Nanobody replacements against Parapedobacter asparagine synthase

Target, asparagine synthase (glutamine-hydrolysing) from Parapedobacter: MMRMYEVKDRLVTSALFWWYRITNREEAAILQIKTDQLTYLATPDLLNLYRAAKQVEQAQVAGMFIEAGCALGGSAIAIGKAKAKQRAFRIYDAFGMIPAPSDKDEADVHARYDEIKAGKSKGLGGNTYYGYTENLQDVVTSNLAKYGIPIQDNNIRLIKGYFEDTLYITEPVALAHIDCDWYASVMSCLIQIEPNLSPGGKIIFDDYVEWSGCRNAVDEYFSDKDGYVFTRVGRKLHVSKTLR

Starting nanobody, numbered sequentially rather than by an antibody scheme: QVQLQESGGGLVQAGGSLRLSCAASGRTDLLFFMGWYRQAPGKEREFVATIILFGRTKYADSVKGRFTISRDNAKNTVYLQMNSLKPEDTAVYYCAAGDNVRGLGARPDISEVDYWGQGTQVTVSS

Predicted complex (target, then binder):
């Protein structure tokens, strides 16, 4: 059964799709991601993610693109469509059940995790919740290929595992999209990504508004940091590293 | 693109209370913070209080414990409840807002304010 906000979002997406076909064909292709039910992002947030990645690419910011937490791959497709073909893009996900939250996460996070753990979470449009999908990594790989960005031709790597085990960064980062909800996961990403973020680079936090774990990790990590600008873009937090 | 309208200023006896309101209109979906600054005659405009998008607040030391900032997101309105007012609180109070901040752990500098209200006079008599 489709929720009211899902019905409203689908109607908005349909109208925006026709308008974008007239005025911006690249962004109209991004709206197909919503039609294909590959993302939990609202339509404006998905477009803003694409635009942010495009801006970083156009500014020729040095480094790779990273996605930490990709679900069915919708956001990864948006980022992949925005990047130059040769720019490295690494996609980190458990590709399965998410890790348990910690005592640094508040009740909202624990309640959501309990729902997921009990098998009661519902997927987009009444489908199976992505966290219950076997072979999720293959599904995401296939979705990227369907959108014209097969991983073997586009310098894209999918890396399965928990971030504390897999996400180790020693190269420059131009853009990171962090969509991994819980405090420990966000902190693990930040410890590795932020020291390598290039001037003019960006970190986008999907869950800063929604989940106390993400919010607490970001607030704690950046409390003593200079050289960043924090901006609300829709319902998402964009953190930009200044050029100087 | 954002307009700020203050209300609630006036004359009050020392020890009294006032509540200031600031309604934001226009592109309010872009705002990261709202707050209050004040300017006494012959002095520079100084920070009073801020509230960021997700509810964290900061206060100047001179008003901490006496003033409370709050936000009604549905009305895009910020309030400053001023209790235990002193003659030293006499100033023009300006609503302030901005699209971004340079530090999550610091109060916004005056240069980070993108939008100002016209100000409302608060006068605290002895």
């Amino acid at each position: 059964m489709m929720r009211m906000y899902e019905v409203k979002d689908r109607l908005v997406t349909s109208a925006l799709f026709w308008w974008y076909r007239i005025t911006n064909r690249e962004e109209a292709a991004i709206l197909q991601i919503k039609t294909d039910q590959l993302t939990y992002l609202a339509t404006p947030d998905l477009l803003n993610l694409y635009r942010a990645a495009k801006q970083v690419e156009q500014a020729q910011v040095a480094g790779m693109f990273i996605e930490a937490g990709c679900a069915l791959g919708g956001s990864a497709i948006a980022i992949g469509k925005a990047k130059a073909k040769q720019r490295a893009f690494r996609i980190y996900d458990a590709f399965g059940m998410i890790p348990a939250p910690s005592d640094k996460d508040e009740a909202d996070v624990h309640a959501r995790y309990d729902e997921i753990k009990a098998g009661k979470s519902k997927g987009l449009g009444g489908n199976t919740y992505y966290g219950y999908t076997e072979n999720l990594q293959d599904v995401v790989t296939s979705n990227l290929a369907k959108y014209g960005i097969p991983i073997q031709d586009n310098n894209i790597r999918l890396i399965k595992g928990y971030f504390e085990d897999t996400l180790y960064i020693t190269e420059p980062v131009a853009l990171a999209h962090i969509d991994c909800d819980w405090y420990a996961s966000v902190m693990s990403c930040l410890i590795q990504i932020e020291p390598n973020l290039s001037p003019g680079g960006k970190i986008i936090f999907d869950d800063y508004v929604e989940w106390s774990g993400c919010r607490n990790a970001v607030d704690e990590y950046f409390s003593d940091k200079d050289g960043y600008v924090f901006t609300r873009v829709g319902r998402k937090l964009h953190v930009s590293k200044t050029l100087r | 693109q954002v307009q700020l309208q203050e209300s609630g200023g006036g004359l009050v006896q020392a020890g009294g209370s006032l509540r200031l309101s600031c309604a934001a209109s226009g592109r309010t979906d872009l705002l990261f913070f709202m707050g209050w600054y004040r300017q006494a005659p012959g002095k520079e405009r100084e920070f009073v209080a801020t509230i960021i998008l997700f509810g964290r607040t900061k206060y100047a030391d001179s008003v901490k414990g006496r003033f409370t900032i709050s936000r009604d997101n549905a009305k895009n309105t910020v309030y400053l409840q001023m209790n235990s007012l002193k003659p030293e609180d006499t100033a023009v109070y300006y609503c302030a807002a901005g699209d971004n901040v340079r530090g999550l752990g610091a109060r916004p500098d005056i240069s980070e304010v993108d939008y100002w209200g016209q100000g409302t006079q608060v006068t605290v008599s002895s």

All structures and outcomes here are computed predictions, not measurements.

1. Problem: Binder Leu53 rests against target Arg232, while binder Arg102 grazes target Tyr228, Val229 and Phe230. With Leu53→Ile and Arg102→Ile, does the nanobody hold on any differently? Solution: Yes, it is predicted to lose much of its hold. No reliable bound arrangement emerges. Branching close to the backbone may fit poorly, but neither replacement is tested alone.

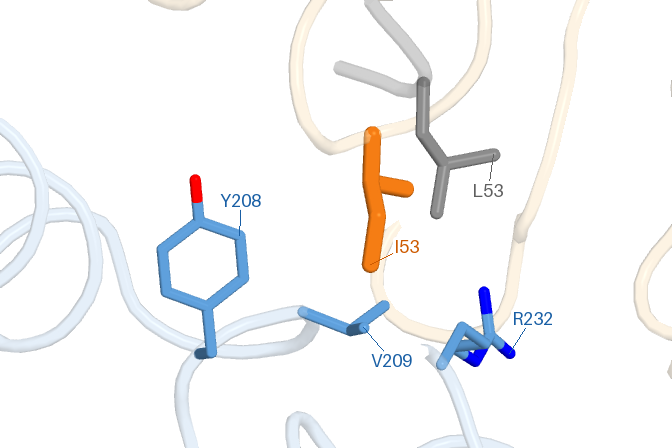
Leu53→Ile beside target Tyr208, Val209 and Arg232, with the old side chain gray, the new one orange and target residues blue. Dashes in these pictures mark polar contacts in a single prediction; the text counts only contacts that most of the models share.

2. Problem: Phe54→Tyr alters a ring lying against target Tyr208, Val209 and Arg215, and Arg102→Lys alters a light contact with target residues 228–230. Is this design stronger or weaker than the reference, the best design so far? Solution: Neither; predicted binding is equivalent, and the reference stays. Both new residues keep the old contacts, probably because the ring and the positive charge are conserved.

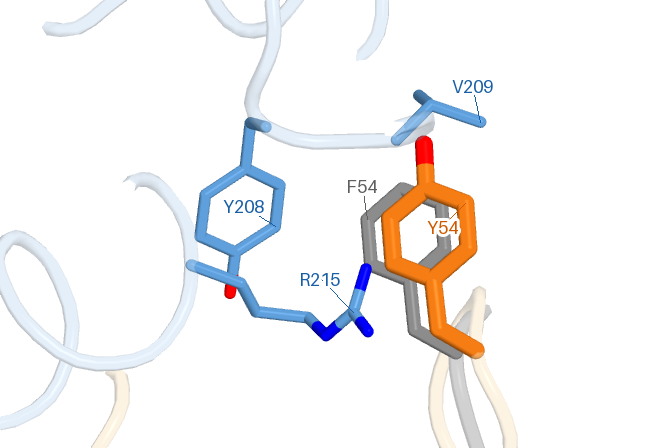
Phe54→Tyr with target Tyr208, Val209 and Arg215.

3. Problem: Binder Ile52 has no steady target contact, whereas Phe54 meets target Tyr208, Val209 and Arg215. What is the verdict on Ile52→Thr with Phe54→Ser? Solution: Unfavourable, with much weaker predicted binding. The nanobody cannot be placed with confidence. Ile52 might support its own loop, CDR2, so the loss cannot simply be blamed on removing the ring.

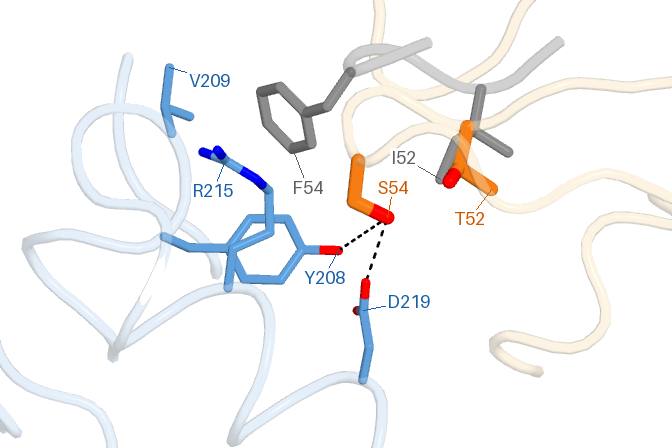
Phe54→Ser and Ile52→Thr with target Tyr208, Val209, Arg215 and Asp219.

4. Problem: Phe54→Val replaces that same ring, and Arg102→Tyr replaces the residue skimming target residues 228–230. Which binds more strongly, this design or the reference? Solution: The reference, by a wide predicted margin. The design has no dependable modelled interface, so contacts cannot show which replacement is responsible.

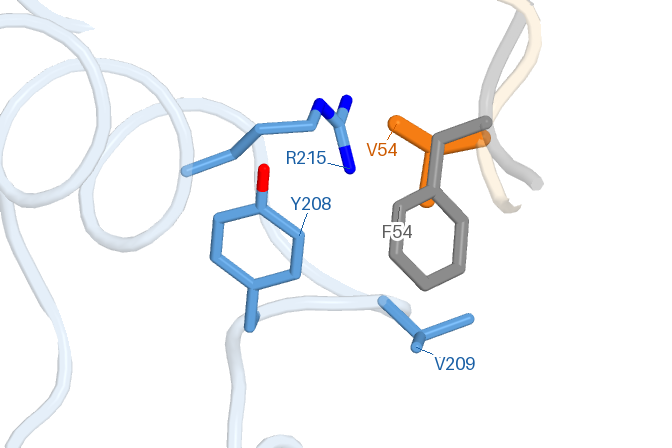
Phe54→Val with target Tyr208, Val209 and Arg215.

5. Problem: Binder Leu53 touches target Arg232, and binder Asn100 lies against target Val229 and Thr231. If we make Leu53→His and Asn100→Asp, do we lose affinity? Solution: Yes, predicted affinity falls sharply. No convincing complex forms. A charge beside target Val229 may be costly, or histidine may substitute poorly for nonpolar leucine.

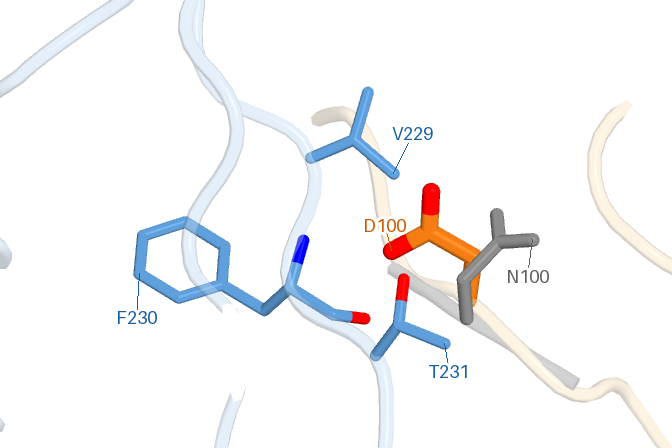
Asn100→Asp, laid onto the earlier design's pose, with target Val229, Phe230 and Thr231.

6. Problem: Binder Leu30, in CDR1, makes no lasting contact with the target. Is the Leu30→Ser design worse at binding than the reference? Solution: No, it is predicted to be better, and it becomes the reference. Ser30 has no steady contact either, so contacts do not explain the gain. A small polar residue may suit the loop's shape or exposure to water.

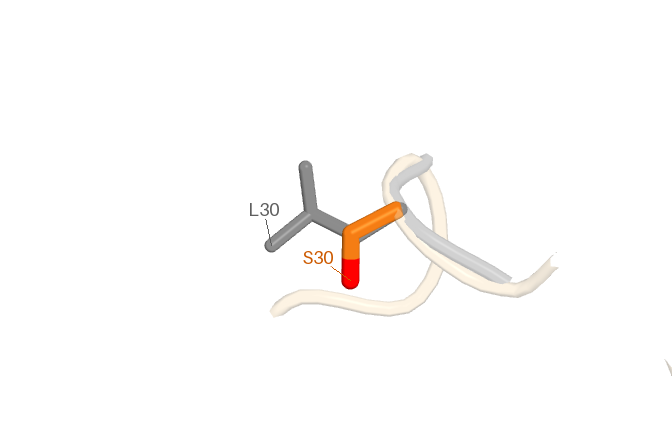
Leu30→Ser, with no target residue close enough to draw.

7. Problem: Binder Phe32 nestles against target Phe230, Thr231, Arg232 and Leu237. Binder Val101 touches target Phe230 and shares a backbone hydrogen bond with it. Do Phe32→Leu and Val101→Lys change the nanobody's hold? Solution: Yes, its predicted hold is far weaker. Its placement becomes uncertain. Leucine may underfill the ring's space, and lysine may bring charge to a nonpolar patch; either could account for the loss.

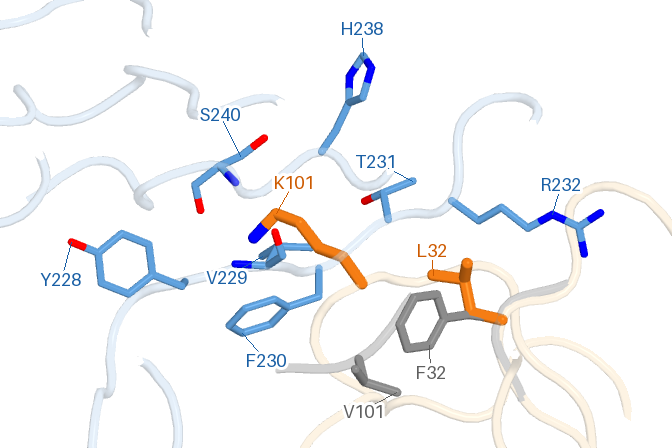
Phe32→Leu and Val101→Lys, laid onto the earlier pose, with target residues including Phe230, Thr231 and Arg232.

8. Problem: Phe32→Lys replaces the ring against target residues 230–232 and Leu237, while Leu104→Ile reshapes a CDR3 side chain touching target Phe230. Is the result a stronger binder or a weaker one? Solution: A much weaker one, by prediction. No trustworthy bound structure results. Burying lysine's charge is a plausible cost, though isoleucine's different branching may also matter.

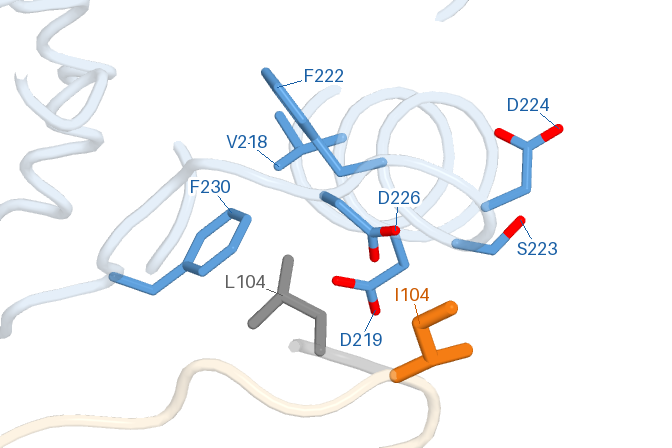
Leu104→Ile, laid onto the earlier pose, with target residues including Asp219, Phe222 and Phe230.

9. Problem: In the reference, binder Phe54 contacts target Tyr208 and Val209, and binder Leu104 contacts target Phe230. What is the verdict on Phe54→Trp with Leu104→Asn? Solution: Unfavourable, with weaker computed binding. The new contacts cannot be assigned reliably. Tryptophan may crowd its site, or polar asparagine may be a poor partner for target Phe230.

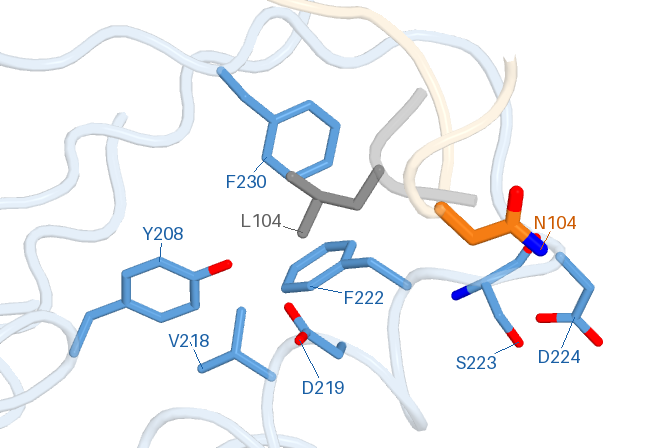
Leu104→Asn, laid onto the earlier pose, with target residues including Val218, Phe222 and Phe230.

10. Problem: Phe54→Ser removes the ring against target Tyr208 and Val209, and Asn100→Leu replaces the amide against target Val229 and Thr231. Which binds more strongly, this design or the reference? Solution: The design is predicted to be stronger, and both replacements carry forward. Ser54 touches target Tyr208 and Arg215, Leu100 touches target Val229, and binder Leu53 now reaches target Tyr208 and Val209. Leu53 may be taking over the ring's role while nonpolar Leu100 suits the valine. Neither replacement earns sole credit, but comparison with design 3 shows that a Ser54 design's fate depends on the accompanying changes.

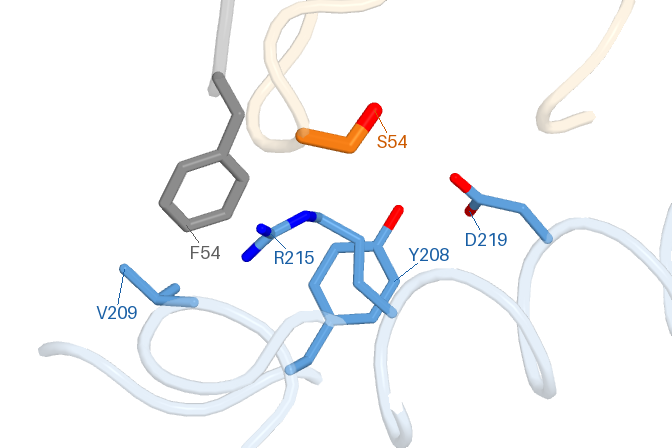
Phe54→Ser with target Tyr208, Val209, Arg215 and Asp219.

11. Problem: Binder Asp99 only brushes target Phe230, Thr231 and Arg232, and binder Leu100 rests on target Val229. If we make Asp99→Asn and Leu100→Tyr, do we lose affinity? Solution: No, predicted affinity rises greatly, making this the reference. Asn99 forms a backbone-to-backbone hydrogen bond with target Arg232, and Tyr100 covers target Val229 and Thr231. Binder Leu31 gains a backbone hydrogen bond to target Arg232, Ser54 a hydrogen bond to target Asp219, and Leu104 a contact with target Phe222. Meanwhile, binder Phe32 leaves target Thr231, Leu53 leaves target Val209, and Arg56 loses its salt bridge to target Asp219. Closer pairing with the target strand probably outweighs these losses, though the two replacements' effects cannot be separated.

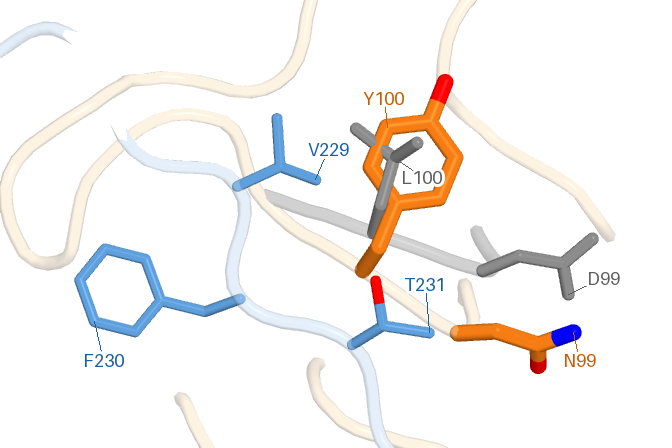
Leu100→Tyr and Asp99→Asn with target Val229, Phe230 and Thr231.

12. Problem: Binder Gly103 lies just within reach of target Tyr228 and Phe230. Is Gly103→Trp worse at binding than the reference? Solution: Yes, it is predicted to be far worse. Tryptophan reaches target Lys225 and Asp226, and the three interactions lost in design 11 return. However, binder Arg102 loses contact with target Val229, and binder Leu104 with target Asp219 and Phe222. The added bulk probably shifts CDR3 out of place.

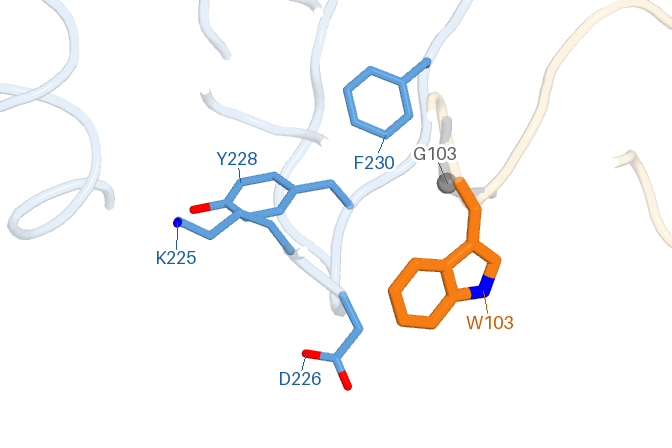
Gly103→Trp with target Lys225, Asp226, Tyr228 and Phe230.

13. Problem: Binder Ser30 now grazes target Arg232, and binder Tyr100 covers target Val229 and Thr231. If we swap in Ser30→Lys and Tyr100→Leu, does the hold change? Solution: Yes, the modelled hold weakens greatly. Both positions keep their partners, so contacts leave this unexplained. Lysine may repel target Arg232, or leucine may cover the strand less fully than tyrosine.

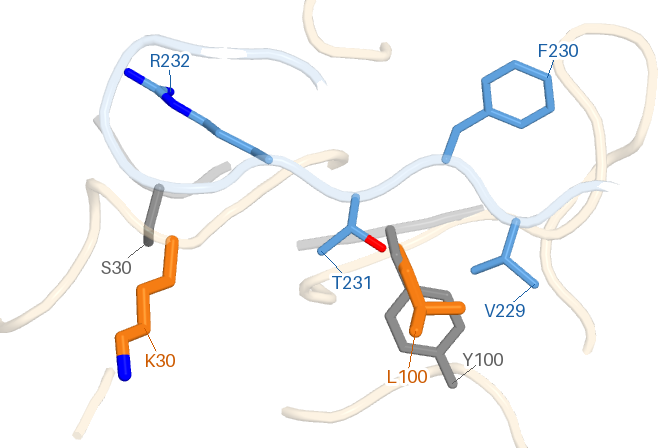
Tyr100→Leu and Ser30→Lys with target Val229, Phe230, Thr231 and Arg232.

14. Problem: Binder Leu104 sits between Asp219 and Phe222 of the target helix and Phe230 of the target strand. Does Leu104→Phe give a stronger binder or a weaker one? Solution: A weaker one is predicted. Phenylalanine touches the same residues, which suggests that a larger, flat ring fits this space less comfortably than leucine.

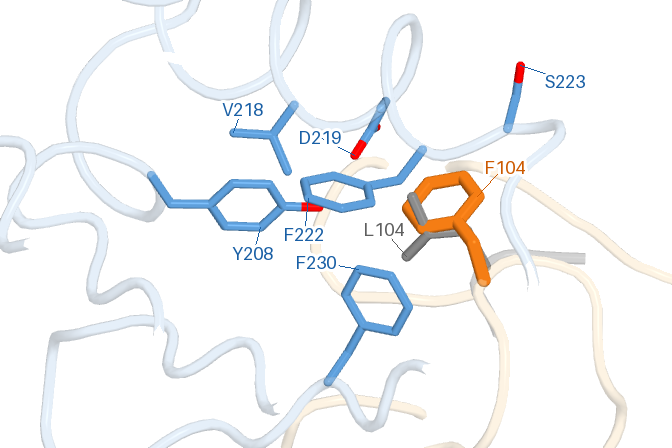
Leu104→Phe with target residues including Asp219, Phe222 and Phe230.

15. Problem: Binder Leu31 makes a backbone hydrogen bond to target Arg232. What is the verdict on Leu31→Arg? Solution: Unfavourable, with far weaker binding expected. The hydrogen bond survives, so the contacts offer no explanation. Positive charge near target Arg232 may be unwelcome, or leucine may help CDR1 keep its shape.

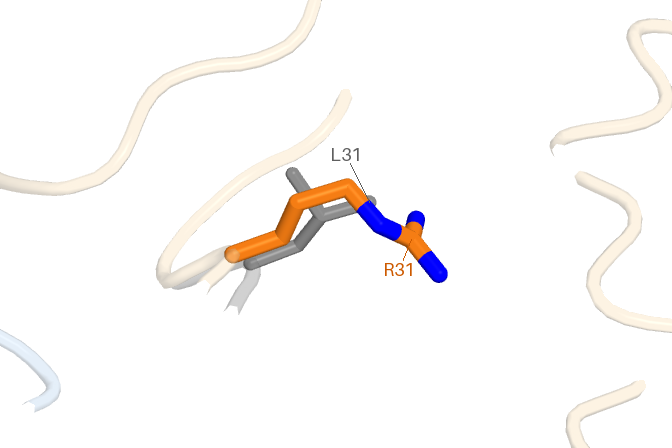
Leu31→Arg, with no target residue near enough to be shown.

16. Problem: Leu31→Thr changes the residue hydrogen-bonded to target Arg232, and Gly103→Leu adds a side chain where glycine skims target Tyr228 and Phe230. Which binds more strongly, this design or the reference? Solution: The reference is predicted to bind far more strongly. Binder Thr31 and Asn99 both lack the hydrogen bonds to target Arg232. Leu103 meets target Asp224, Lys225 and Asp226. Binder Gly105 gains a backbone hydrogen bond with target Ser223, Leu104 touches target Val218, and Arg56 regains its salt bridge to target Asp219. As in design 12, filling position 103 may trade useful interactions for poorer ones, although Thr31 could share the blame.

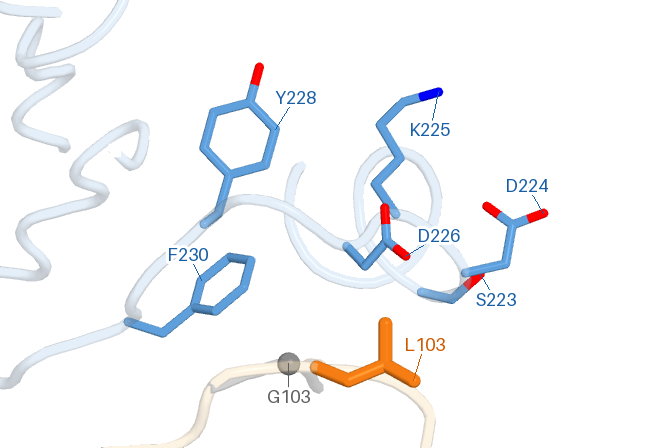
Gly103→Leu with target residues including Ser223, Asp224, Lys225 and Asp226.

17. Problem: Binder Val101 lies against target Phe230, and their backbones are hydrogen-bonded. If we make Val101→Met, do we lose affinity? Solution: No, predicted affinity is about the same, and the reference stays. Met101 keeps the hydrogen bond but not the packing, while binder Phe32 loses contact with target Arg232 and binder Ser54 with target Arg215. The backbone bond may matter more here than valine's exact shape.

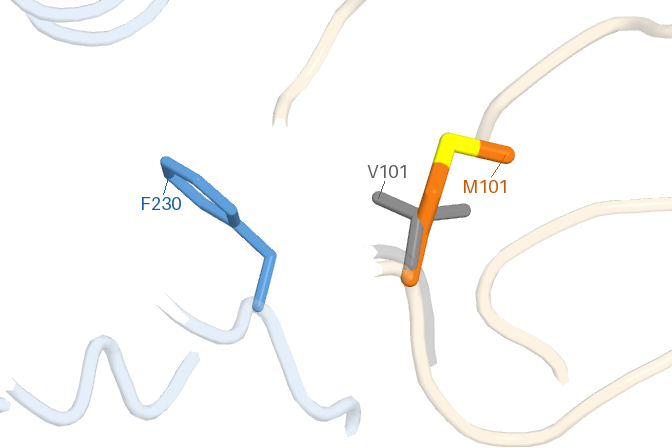
Val101→Met with target Phe230.

The best overall is design 11, predicted to bind far better than the start. Its net replacements are Leu30→Ser, Phe54→Ser, Asp99→Asn and Asn100→Tyr, and its interface is modelled with confidence.

Final nanobody: QVQLQESGGGLVQAGGSLRLSCAASGRTDSLFFMGWYRQAPGKEREFVATIILSGRTKYADSVKGRFTISRDNAKNTVYLQMNSLKPEDTAVYYCAAGNYVRGLGARPDISEVDYWGQGTQVTVSS

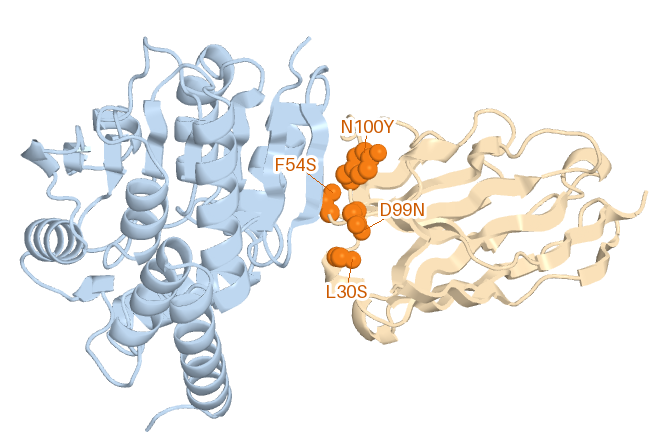
The whole final complex, with the target pale blue, the binder pale orange and side chains that differ from the start as orange spheres.

The predictions favour a binder that pairs with the target strand running from Val229 to Arg232. Binder Asn99 and Val101 bond backbone to backbone with target Arg232 and Phe230, respectively, and binder Asp29 and Leu31 add backbone hydrogen bonds to target Arg232. Aromatic and nonpolar side chains surround this pairing: Phe32 against target Phe230, Arg232 and Leu237, Tyr100 over target Val229 and Thr231, and Leu104 between the target's helix and strand. Binder position 101 accepts valine or methionine.

In CDR2, the favoured combination has nonpolar Leu53 against target Tyr208 and Arg232, with small, polar Ser54 hydrogen-bonded to target Asp219. In CDR1, the predictions prefer serine to leucine at position 30, and leucine to arginine at 31. They argue against bulky replacements for Gly103 and against phenylalanine at 104. Less certainly, because the evidence comes from paired replacements, they discourage lysine at 30 or 101, aspartate at 100, and replacing Phe32, Ile52 or Leu53. Restoring the binder's Arg56 salt bridge or reaching target Lys225 and Asp226 brings no net predicted benefit in designs that give up interactions along the strand.